Side-chain changes in a minibinder for a Clostridium molybdenum transporter

The target is a molybdenum transporter from Clostridium: MNVNWRIYLKEDNIKVFGKGPKMLLLKIDELGSIRKAAISMKLSYTKAWNMILNLEKGTGIKVLEKQIGGKNGGGSILTEEVRILIKKFDELEIEVGECITELFNKKFKE

The starting minibinder is: DENDRIVENLAISYLSAILAIHTNPLMTKEQFEEIKKQLKDVRKGLKKQLKVSKKEGDKELAKDIKKMIKAAENAMKELKIVYKKSLKKRSQ

Modelled complex:
């Protein structure tokens, strides 16, 4: 028996960040394109676009910049601000996961 | 392809404009005109790329571009509302 959990961030009852948007951003970072990232995740371009929009509206953080003169003559790159957000969310996920796992073991296995 | 890249750049420009609208509670006239021009340019570019997408037979991209054009038009309406509110705040 295992335990599973989900963390997401909200602003005024609107989801602004979570595992899905984080995976999208990491895929954009890998592929250099919102559309390519969306395709790889089986999302419509519009759905991926709205995830980024909600993150910007909820946090006030600029998420993407244009890369001029990159590998493919340009592309989409993550801002430093959003890279910091991803790092903080990763740390939160790890720390919460450790606490939840410990409590689960105490209540269900010990 | 080049059409995908141009649409990508227009999408990023739109996202930047929306951020500027939402982070500027006391928007100046200069900021309003800059954001307005940026959104007009995004809409114009998207209309051009819609024609290209239809010519190339990329139905999925054409569908997405239509939604993006509508979003840009709605953003122009939101921009005017935010600017009028900022003028009212400065006059109080």
């Amino acid at each position: 028996m295992n335990v599973n959990w989900r963390i997401y961030l909200k602003e005024d009852n609107i989801k602004v960040f979570g595992k899905g948007p984080k995976m999208l951003l990491l895929k954009i970072d890998e592929l250099g394109s919102i559309r390519k990232a969306a395709i790889s995740m089986k999302l419509s371009y519009t759905k991926a676009w709205n995830m980024i929009l909600n993150l910007e509206k909820g946090t006030g953080i600029k998420v993407l910049e244009k890369q001029i003169g990159g590998k493919n003559g340009g592309g989409s790159i993550l801002t430093e601000e959003v890279r910091i957000l991803i790092k903080k969310f990763d740390e939160l996920e790890i720390e919460v996961g450790e606490c939840i796992t410990e409590l689960f073991n105490k209540k269900f296995k010990e | 392809d080049e059409n995908d890249r141009i649409v990508e750049n227009l999408a990023i420009s739109y996202l930047s404009a929306i951020l500027a609208i939402h982070t500027n509670p006391l928007m100046t006239k200069e900021q309003f005109e800059e954001i307005k021009k940026q959104l007009k340019d995004v809409r114009k570019g998207l209309k051009k790329q819609l024609k290209v997408s239809k010519k190339e037979g990329d139905k999925e991209l054409a569908k997405d571009i239509k939604k993006m054009i509508k979003a840009a038009e709605n953003a122009m309406k939101e921009l005017k509302i935010v600017y009028k509110k900022s003028l009212k705040k400065r006059s109080q």

All structures and binding effects described here are computed predictions, and none has been measured.

The first trial makes A17L in the binder's first helix, where alanine has no lasting contact with the target. Does A17L leave predicted binding unchanged? No, it goes up, and the change enters the parent sequence, the best design so far and the basis for the next trial. Leucine has no lasting contact either, but binder S13 gains a hydrogen bond to target K66. The benefit may be indirect, perhaps through how the helix sits.

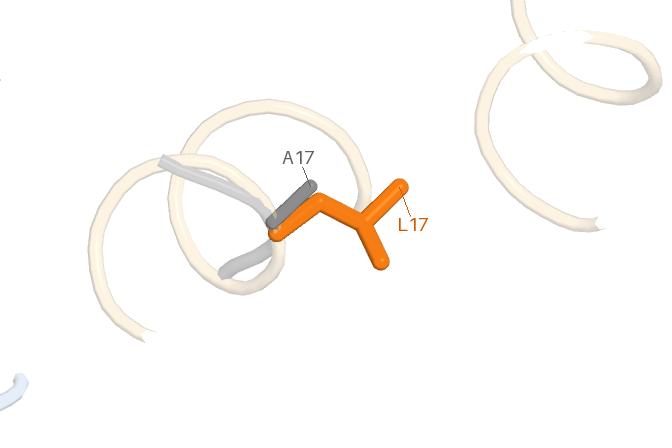
A17L, with the old side chain gray and the new one orange; target residues, blue in close-ups, are too distant to appear here. Here and below, any dashes link polar atoms that lie close in one sampled model; a bond that most other predictions lack is treated as absent in the text.

Binder E8, in the first helix, rests against target S33 and I34 and hydrogen bonds to Y45, S76 and the I34 backbone. In what direction, if any, would E8F move predicted binding? Sharply downward, so the change is dropped. Phenylalanine meets target I34, L64, Q67 and I77, but its ring cannot replace the hydrogen bonds, which probably matter more than the added packing.

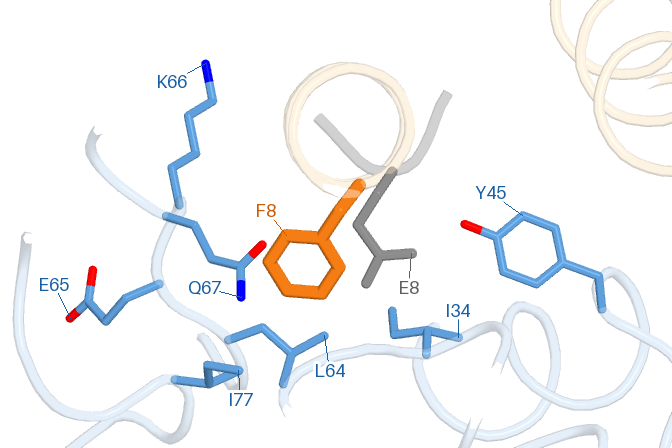
E8F among target I34, Y45, L64, Q67 and I77.

One turn along, binder I12 lies against target E65, K66 and S76. Is predicted binding enhanced by I12L? No, it is essentially unaltered, and isoleucine stays. Leucine keeps target K66 and S76 and trades E65 for L64, apparently an even exchange between hydrophobic side chains of equal size.

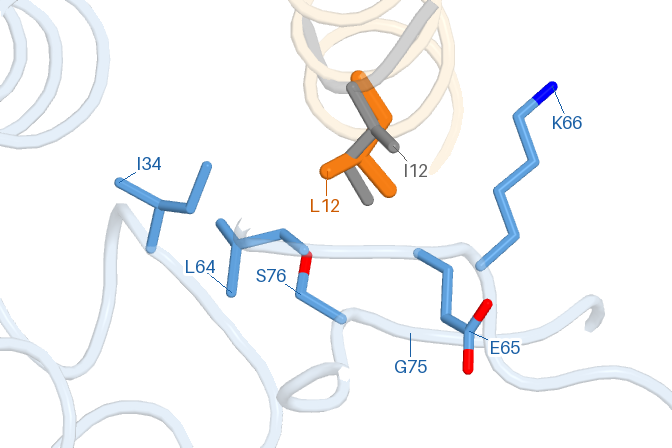
I12L beside target L64, E65, K66 and S76.

Binder A11, in the first helix, only grazes target Y45 and W49. Does A11V leave modelled binding unchanged? No, it goes up, and valine joins the parent sequence. It packs against target W49, while binder D64 gains a hydrogen bond to the target T46 backbone. The larger side chain likely fills spare room beside the aromatic ring.

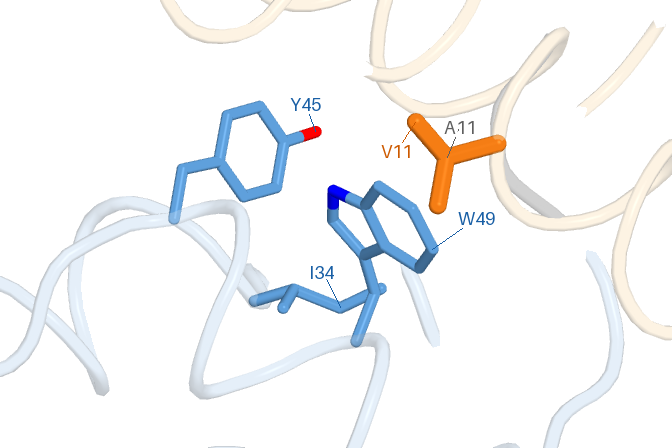
A11V with target I34, Y45 and W49.

Binder D1, at the chain's start, makes no persistent target contact, while Y14 in the first helix leans on target W49. Which way, if any, would D1S+Y14L move predicted binding? Upward, and both changes are carried forward. S1 remains free of the target and L14 still meets W49. Binder L15 now touches that ring too, and binder V11 gains packing against target Y45 and a hydrogen bond from its own backbone to W49. The smaller leucine may let the helix settle, but neither change can be credited alone.

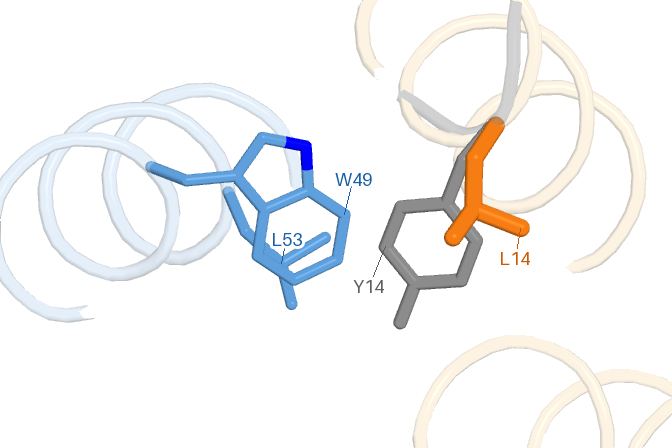
Y14L beside target W49 and L53.

Farther along the first helix, binder L19 touches target E56, G60 and K62. Is computed binding enhanced by L19F? No, it is about the same, so leucine remains. Phenylalanine adds target I61, while binder I12 loses target E65. This site seems to accept a larger hydrophobic group without rewarding it.

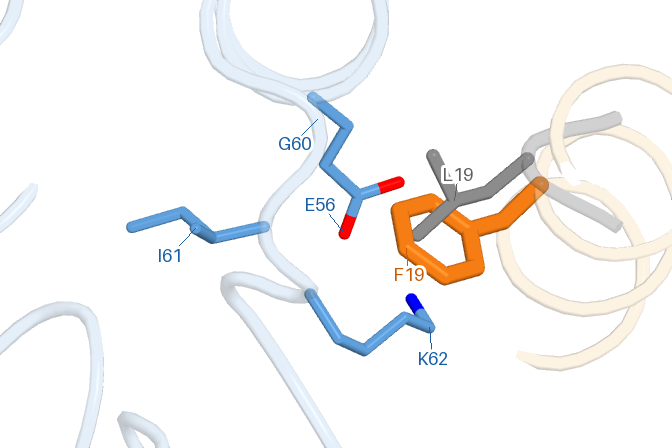
L19F with target E56, G60, I61 and K62.

In the third helix, binder D64 contacts target Y45 and hydrogen bonds to the side chain and backbone of T46. Does D64E leave predicted binding unchanged? No, it goes down, and aspartate is kept. Glutamate makes the same contacts, but binder V7 and V11 lose target Y45, and V11 loses its hydrogen bond to target W49. The extra length may nudge the first helix out of place.

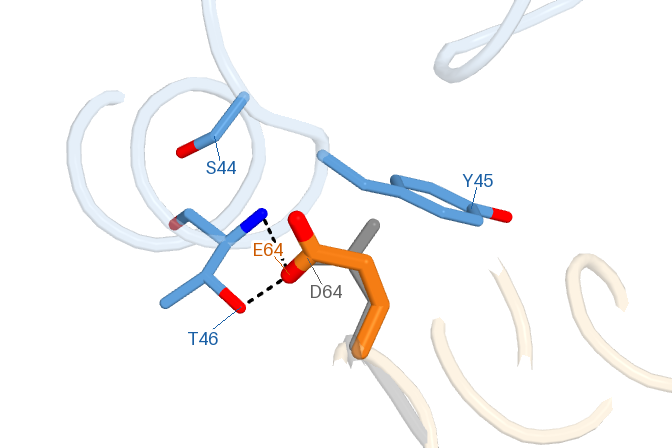
D64E near target S44, Y45 and T46.

Binder E8 hydrogen bonds to target I34, Y45 and S76, and binder L61, in the third helix, rests on target R35 and Y45. In what direction would E8L+L61Y move predicted binding, if at all? Downward, and neither change is kept. L8 touches target I34 and I77 without hydrogen bonding, Y61 retains only R35, and binder D4 loses its salt bridge to R35. Lost polar contacts are a plausible cause, though the two effects cannot be separated.

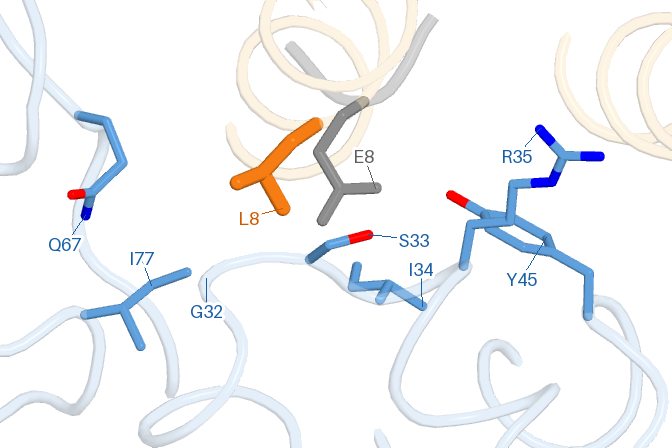
E8L among target S33, I34, R35, Y45 and I77.

Binder S16, in the first helix, just brushes target K62. Is modelled binding enhanced by S16Q? No, it is essentially unaltered, and the parent sequence stands. Glutamine lies along target K62 and hydrogen bonds to the L64 backbone. The new bond may only repay the cost of removing water and ordering a flexible side chain.

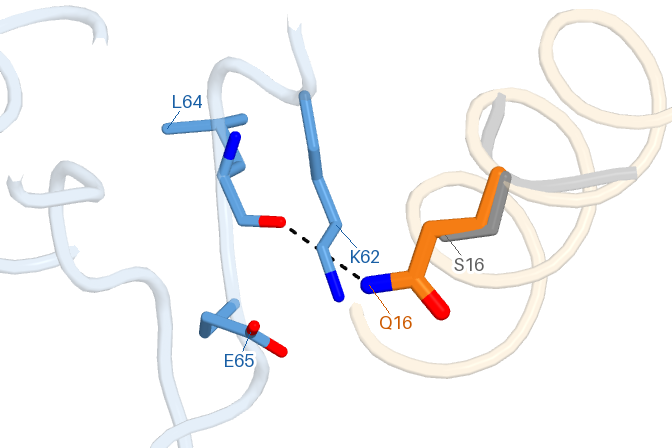
S16Q beside target K62, L64 and E65.

Binder N9, also in the first helix, sits against target K66. Does N9Q leave predicted binding unchanged? Yes, more or less, so asparagine stays. Glutamine keeps that contact and adds a hydrogen bond to the target G75 backbone, while binder I12 loses target E65. A bond to a possibly mobile loop may be worth little.

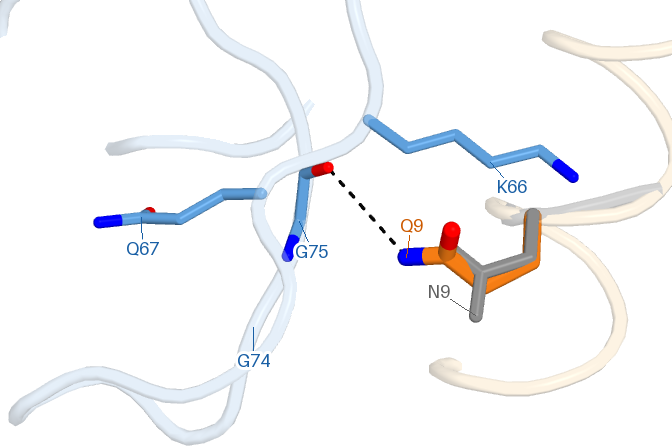
N9Q with target K66, Q67, G74 and G75.

Binder R5, early in the first helix, scarcely reaches target G73, while binder L61 covers target R35 and Y45. Where, if anywhere, would R5K+L61E move computed binding? Downward, and the pair is discarded. K5 only skims target N72 and G73, and E61 hardly meets R35 despite their opposite charges. Binder V7 and E8 also lose contacts with target Y45. Removing leucine's hydrophobic support may be responsible, but R5K could contribute.

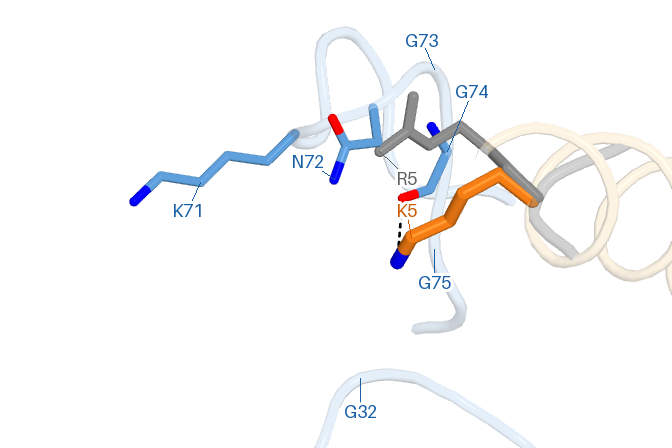
R5K near target G32 and the stretch from K71 to G75.

Binder D58, in a loop, forms a salt bridge with target R35, and binder M68, in the third helix, touches target T46 and W49. Is predicted binding enhanced by D58E+M68H? No, it is diminished, so the parent sequence stands. E58 loses the bridge. H68 packs against target Y45 and W49 and hydrogen bonds to Y45, which loses its contacts with binder V7, E8 and V11. Either disturbance could explain the decline.

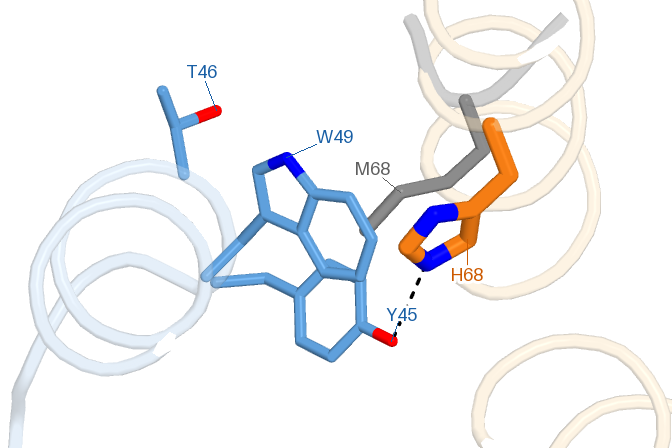
M68H with target Y45, T46 and W49.

The next trial changes only binder M68, which lies against target T46 and W49. Does M68F leave modelled binding unchanged? Yes, essentially, and methionine is retained. Phenylalanine keeps both contacts and adds target Y45, suggesting that either nonpolar side chain covers this aromatic patch adequately.

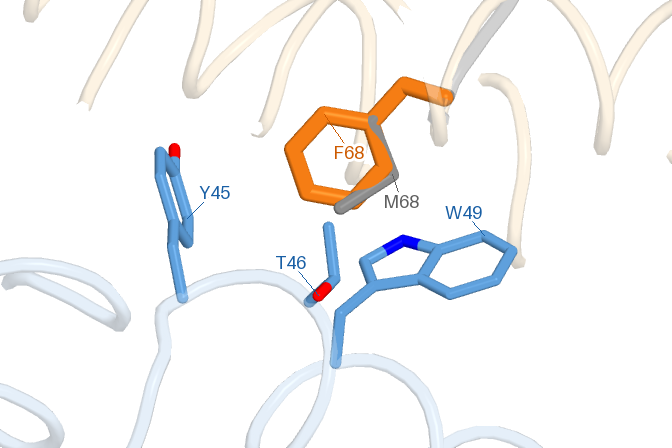
M68F beside target Y45, T46 and W49.

Binder I18, in the first helix, contacts target W49 and L53. In what direction, if any, would I18N move predicted binding? In neither; it stays about level, and isoleucine remains. Asparagine keeps only target L53. That a polar residue does as well suggests this position contributes little hydrophobic grip.

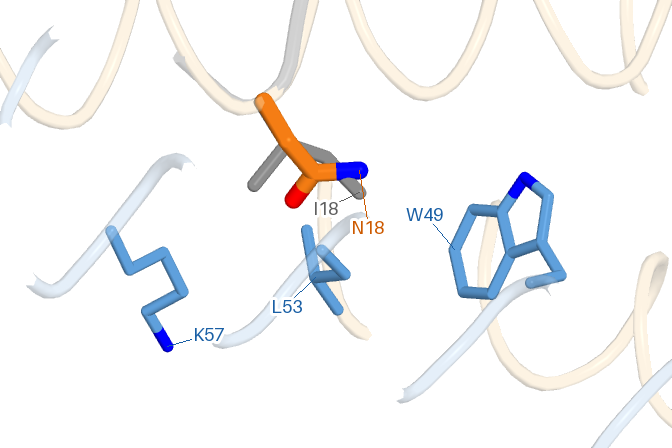
I18N near target W49, L53 and K57.

E8Y replaces the binder glutamate that hydrogen bonds to target I34, Y45 and S76. Is computed binding enhanced by this variant? No, it is diminished, and the change is dropped. Tyrosine touches target I34, K66, Q67 and I77 and hydrogen bonds to the E65 backbone. Its hydroxyl finds a partner, but apparently cannot stand in for the carboxylate's network.

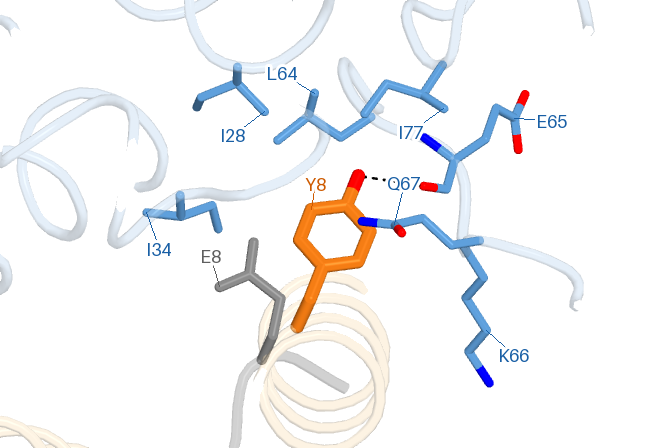
E8Y among target I34, E65, K66, Q67 and I77.

Binder A71, in the third helix, sits against target W49. Does A71M leave predicted binding unchanged? No, it goes down, so alanine stays. Methionine reaches target L53 as well, but binder V7 and V11 lose target Y45, and the V11 backbone loses its bond to W49. Extra bulk at an already snug spot probably shifts the binder.

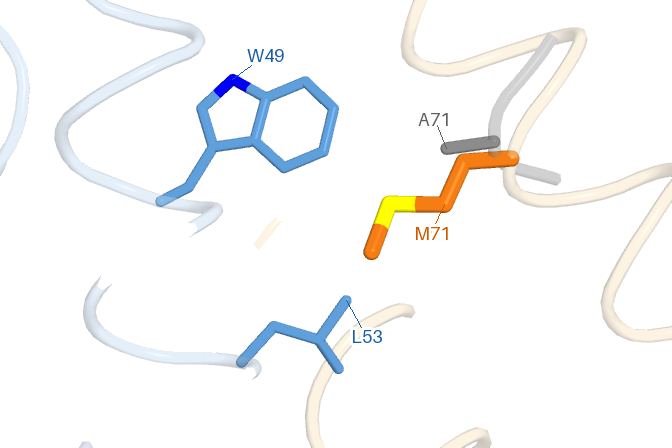
A71M with target W49 and L53.

E8R reverses the charge of the binder residue bonded to target I34, Y45 and S76. Which way, if any, would it move modelled binding? Far downward, and glutamate is kept. Arginine hydrogen bonds to the target G32 backbone and touches I77, leaving all the original partners. A long hydrogen bond donor seems poorly suited to a site that offers a backbone amide to an acceptor.

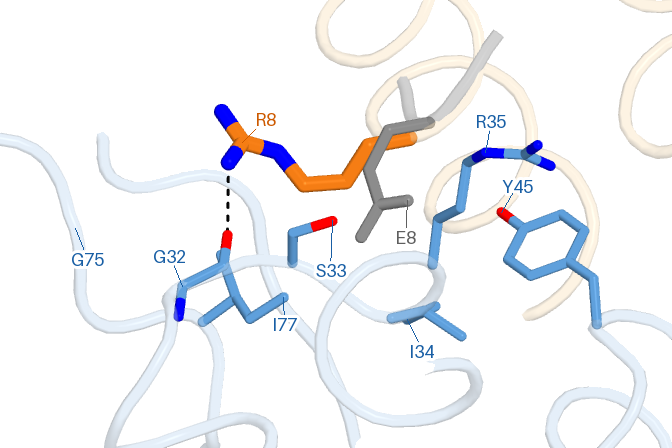
E8R among target G32, S33, I34, Y45 and I77.

Binder D58 pairs with target R35, while binder D64 touches target Y45 and hydrogen bonds to T46. Is predicted binding enhanced by D58E+D64G? No, it is greatly diminished, and neither change is kept. E58 holds the salt bridge, but G64 makes only glancing contact, and binder E8 loses its bond to target Y45. The missing T46 bonds and glycine's tendency to loosen helices are likely causes, although D64G is not tested alone.

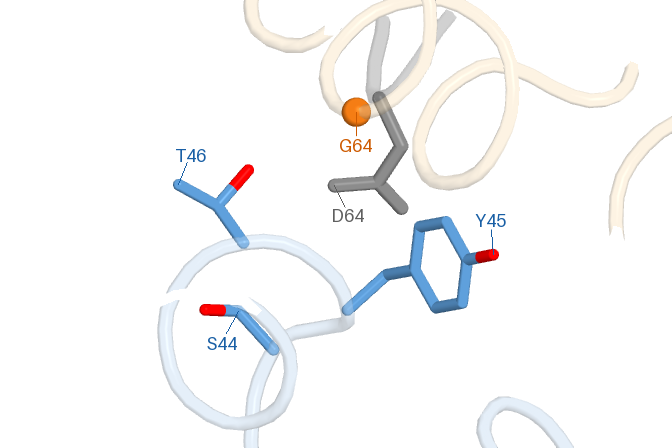
D64G near target S44, Y45 and T46.

E8D shortens the binder side chain that reaches target I34, Y45 and S76 while preserving its charge. Does it leave predicted binding unchanged? No, binding is expected to go down, and the parent sequence stands. Aspartate hydrogen bonds to target S33, Y45 and the backbones of I34 and R35, but misses S76. Binder M68 loses target T46 and W49, and binder V11 loses its bond to W49. The shorter acid may reach its partners only by pulling the binder out of position.

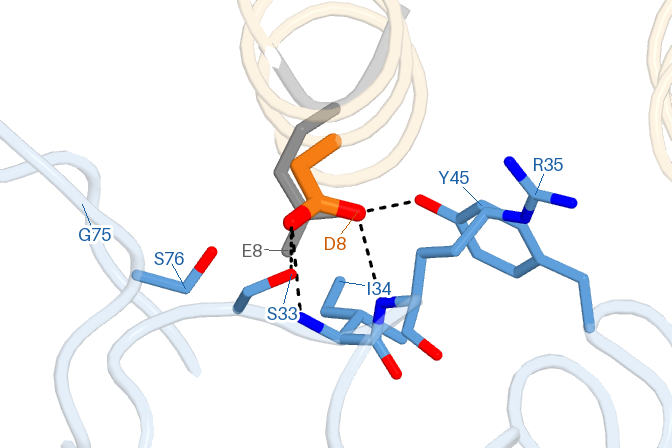
E8D among target S33, I34, R35, Y45 and S76.

The best design overall carries D1S+A11V+Y14L+A17L. It is predicted to bind far better than the start, and its interface is modelled with confidence.

Its sequence is: SENDRIVENLVISLLSLILAIHTNPLMTKEQFEEIKKQLKDVRKGLKKQLKVSKKEGDKELAKDIKKMIKAAENAMKELKIVYKKSLKKRSQ

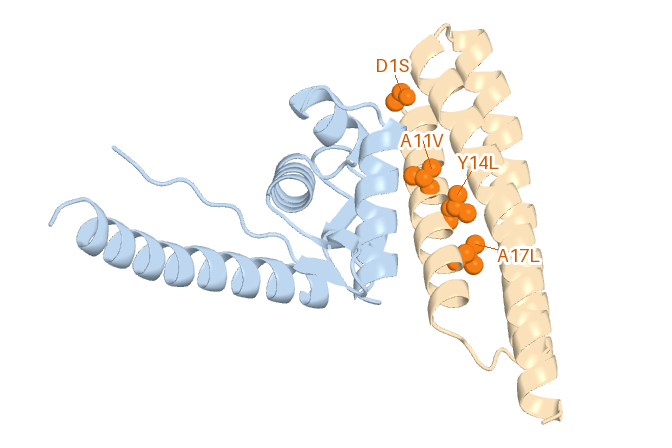
The final complex, with the target pale blue, the binder pale orange and side chains that differ from the start as orange spheres.

The predictions favor glutamate at binder position 8, with the charge and reach to link target I34, Y45 and S76. Around target Y45 and W49, they favor moderately sized hydrophobic residues: binder V7, V11, L14, L15 and L61, with methionine or phenylalanine at 68 and a small alanine at 71. Aspartate suits binder position 64 opposite target T46, binder D4 and D58 supply salt bridges to target R35, and leucine at binder position 17 appears to help indirectly. Binder positions 9, 12, 16, 18 and 19 tolerate the changes tried without benefit.

The predictions disfavor replacing binder E8, lengthening D64 or enlarging A71, along with the paired changes that remove L61 or D64 or put histidine at 68. Above all, they disfavor new contacts that cost the binder's first helix its fit against target Y45 and W49.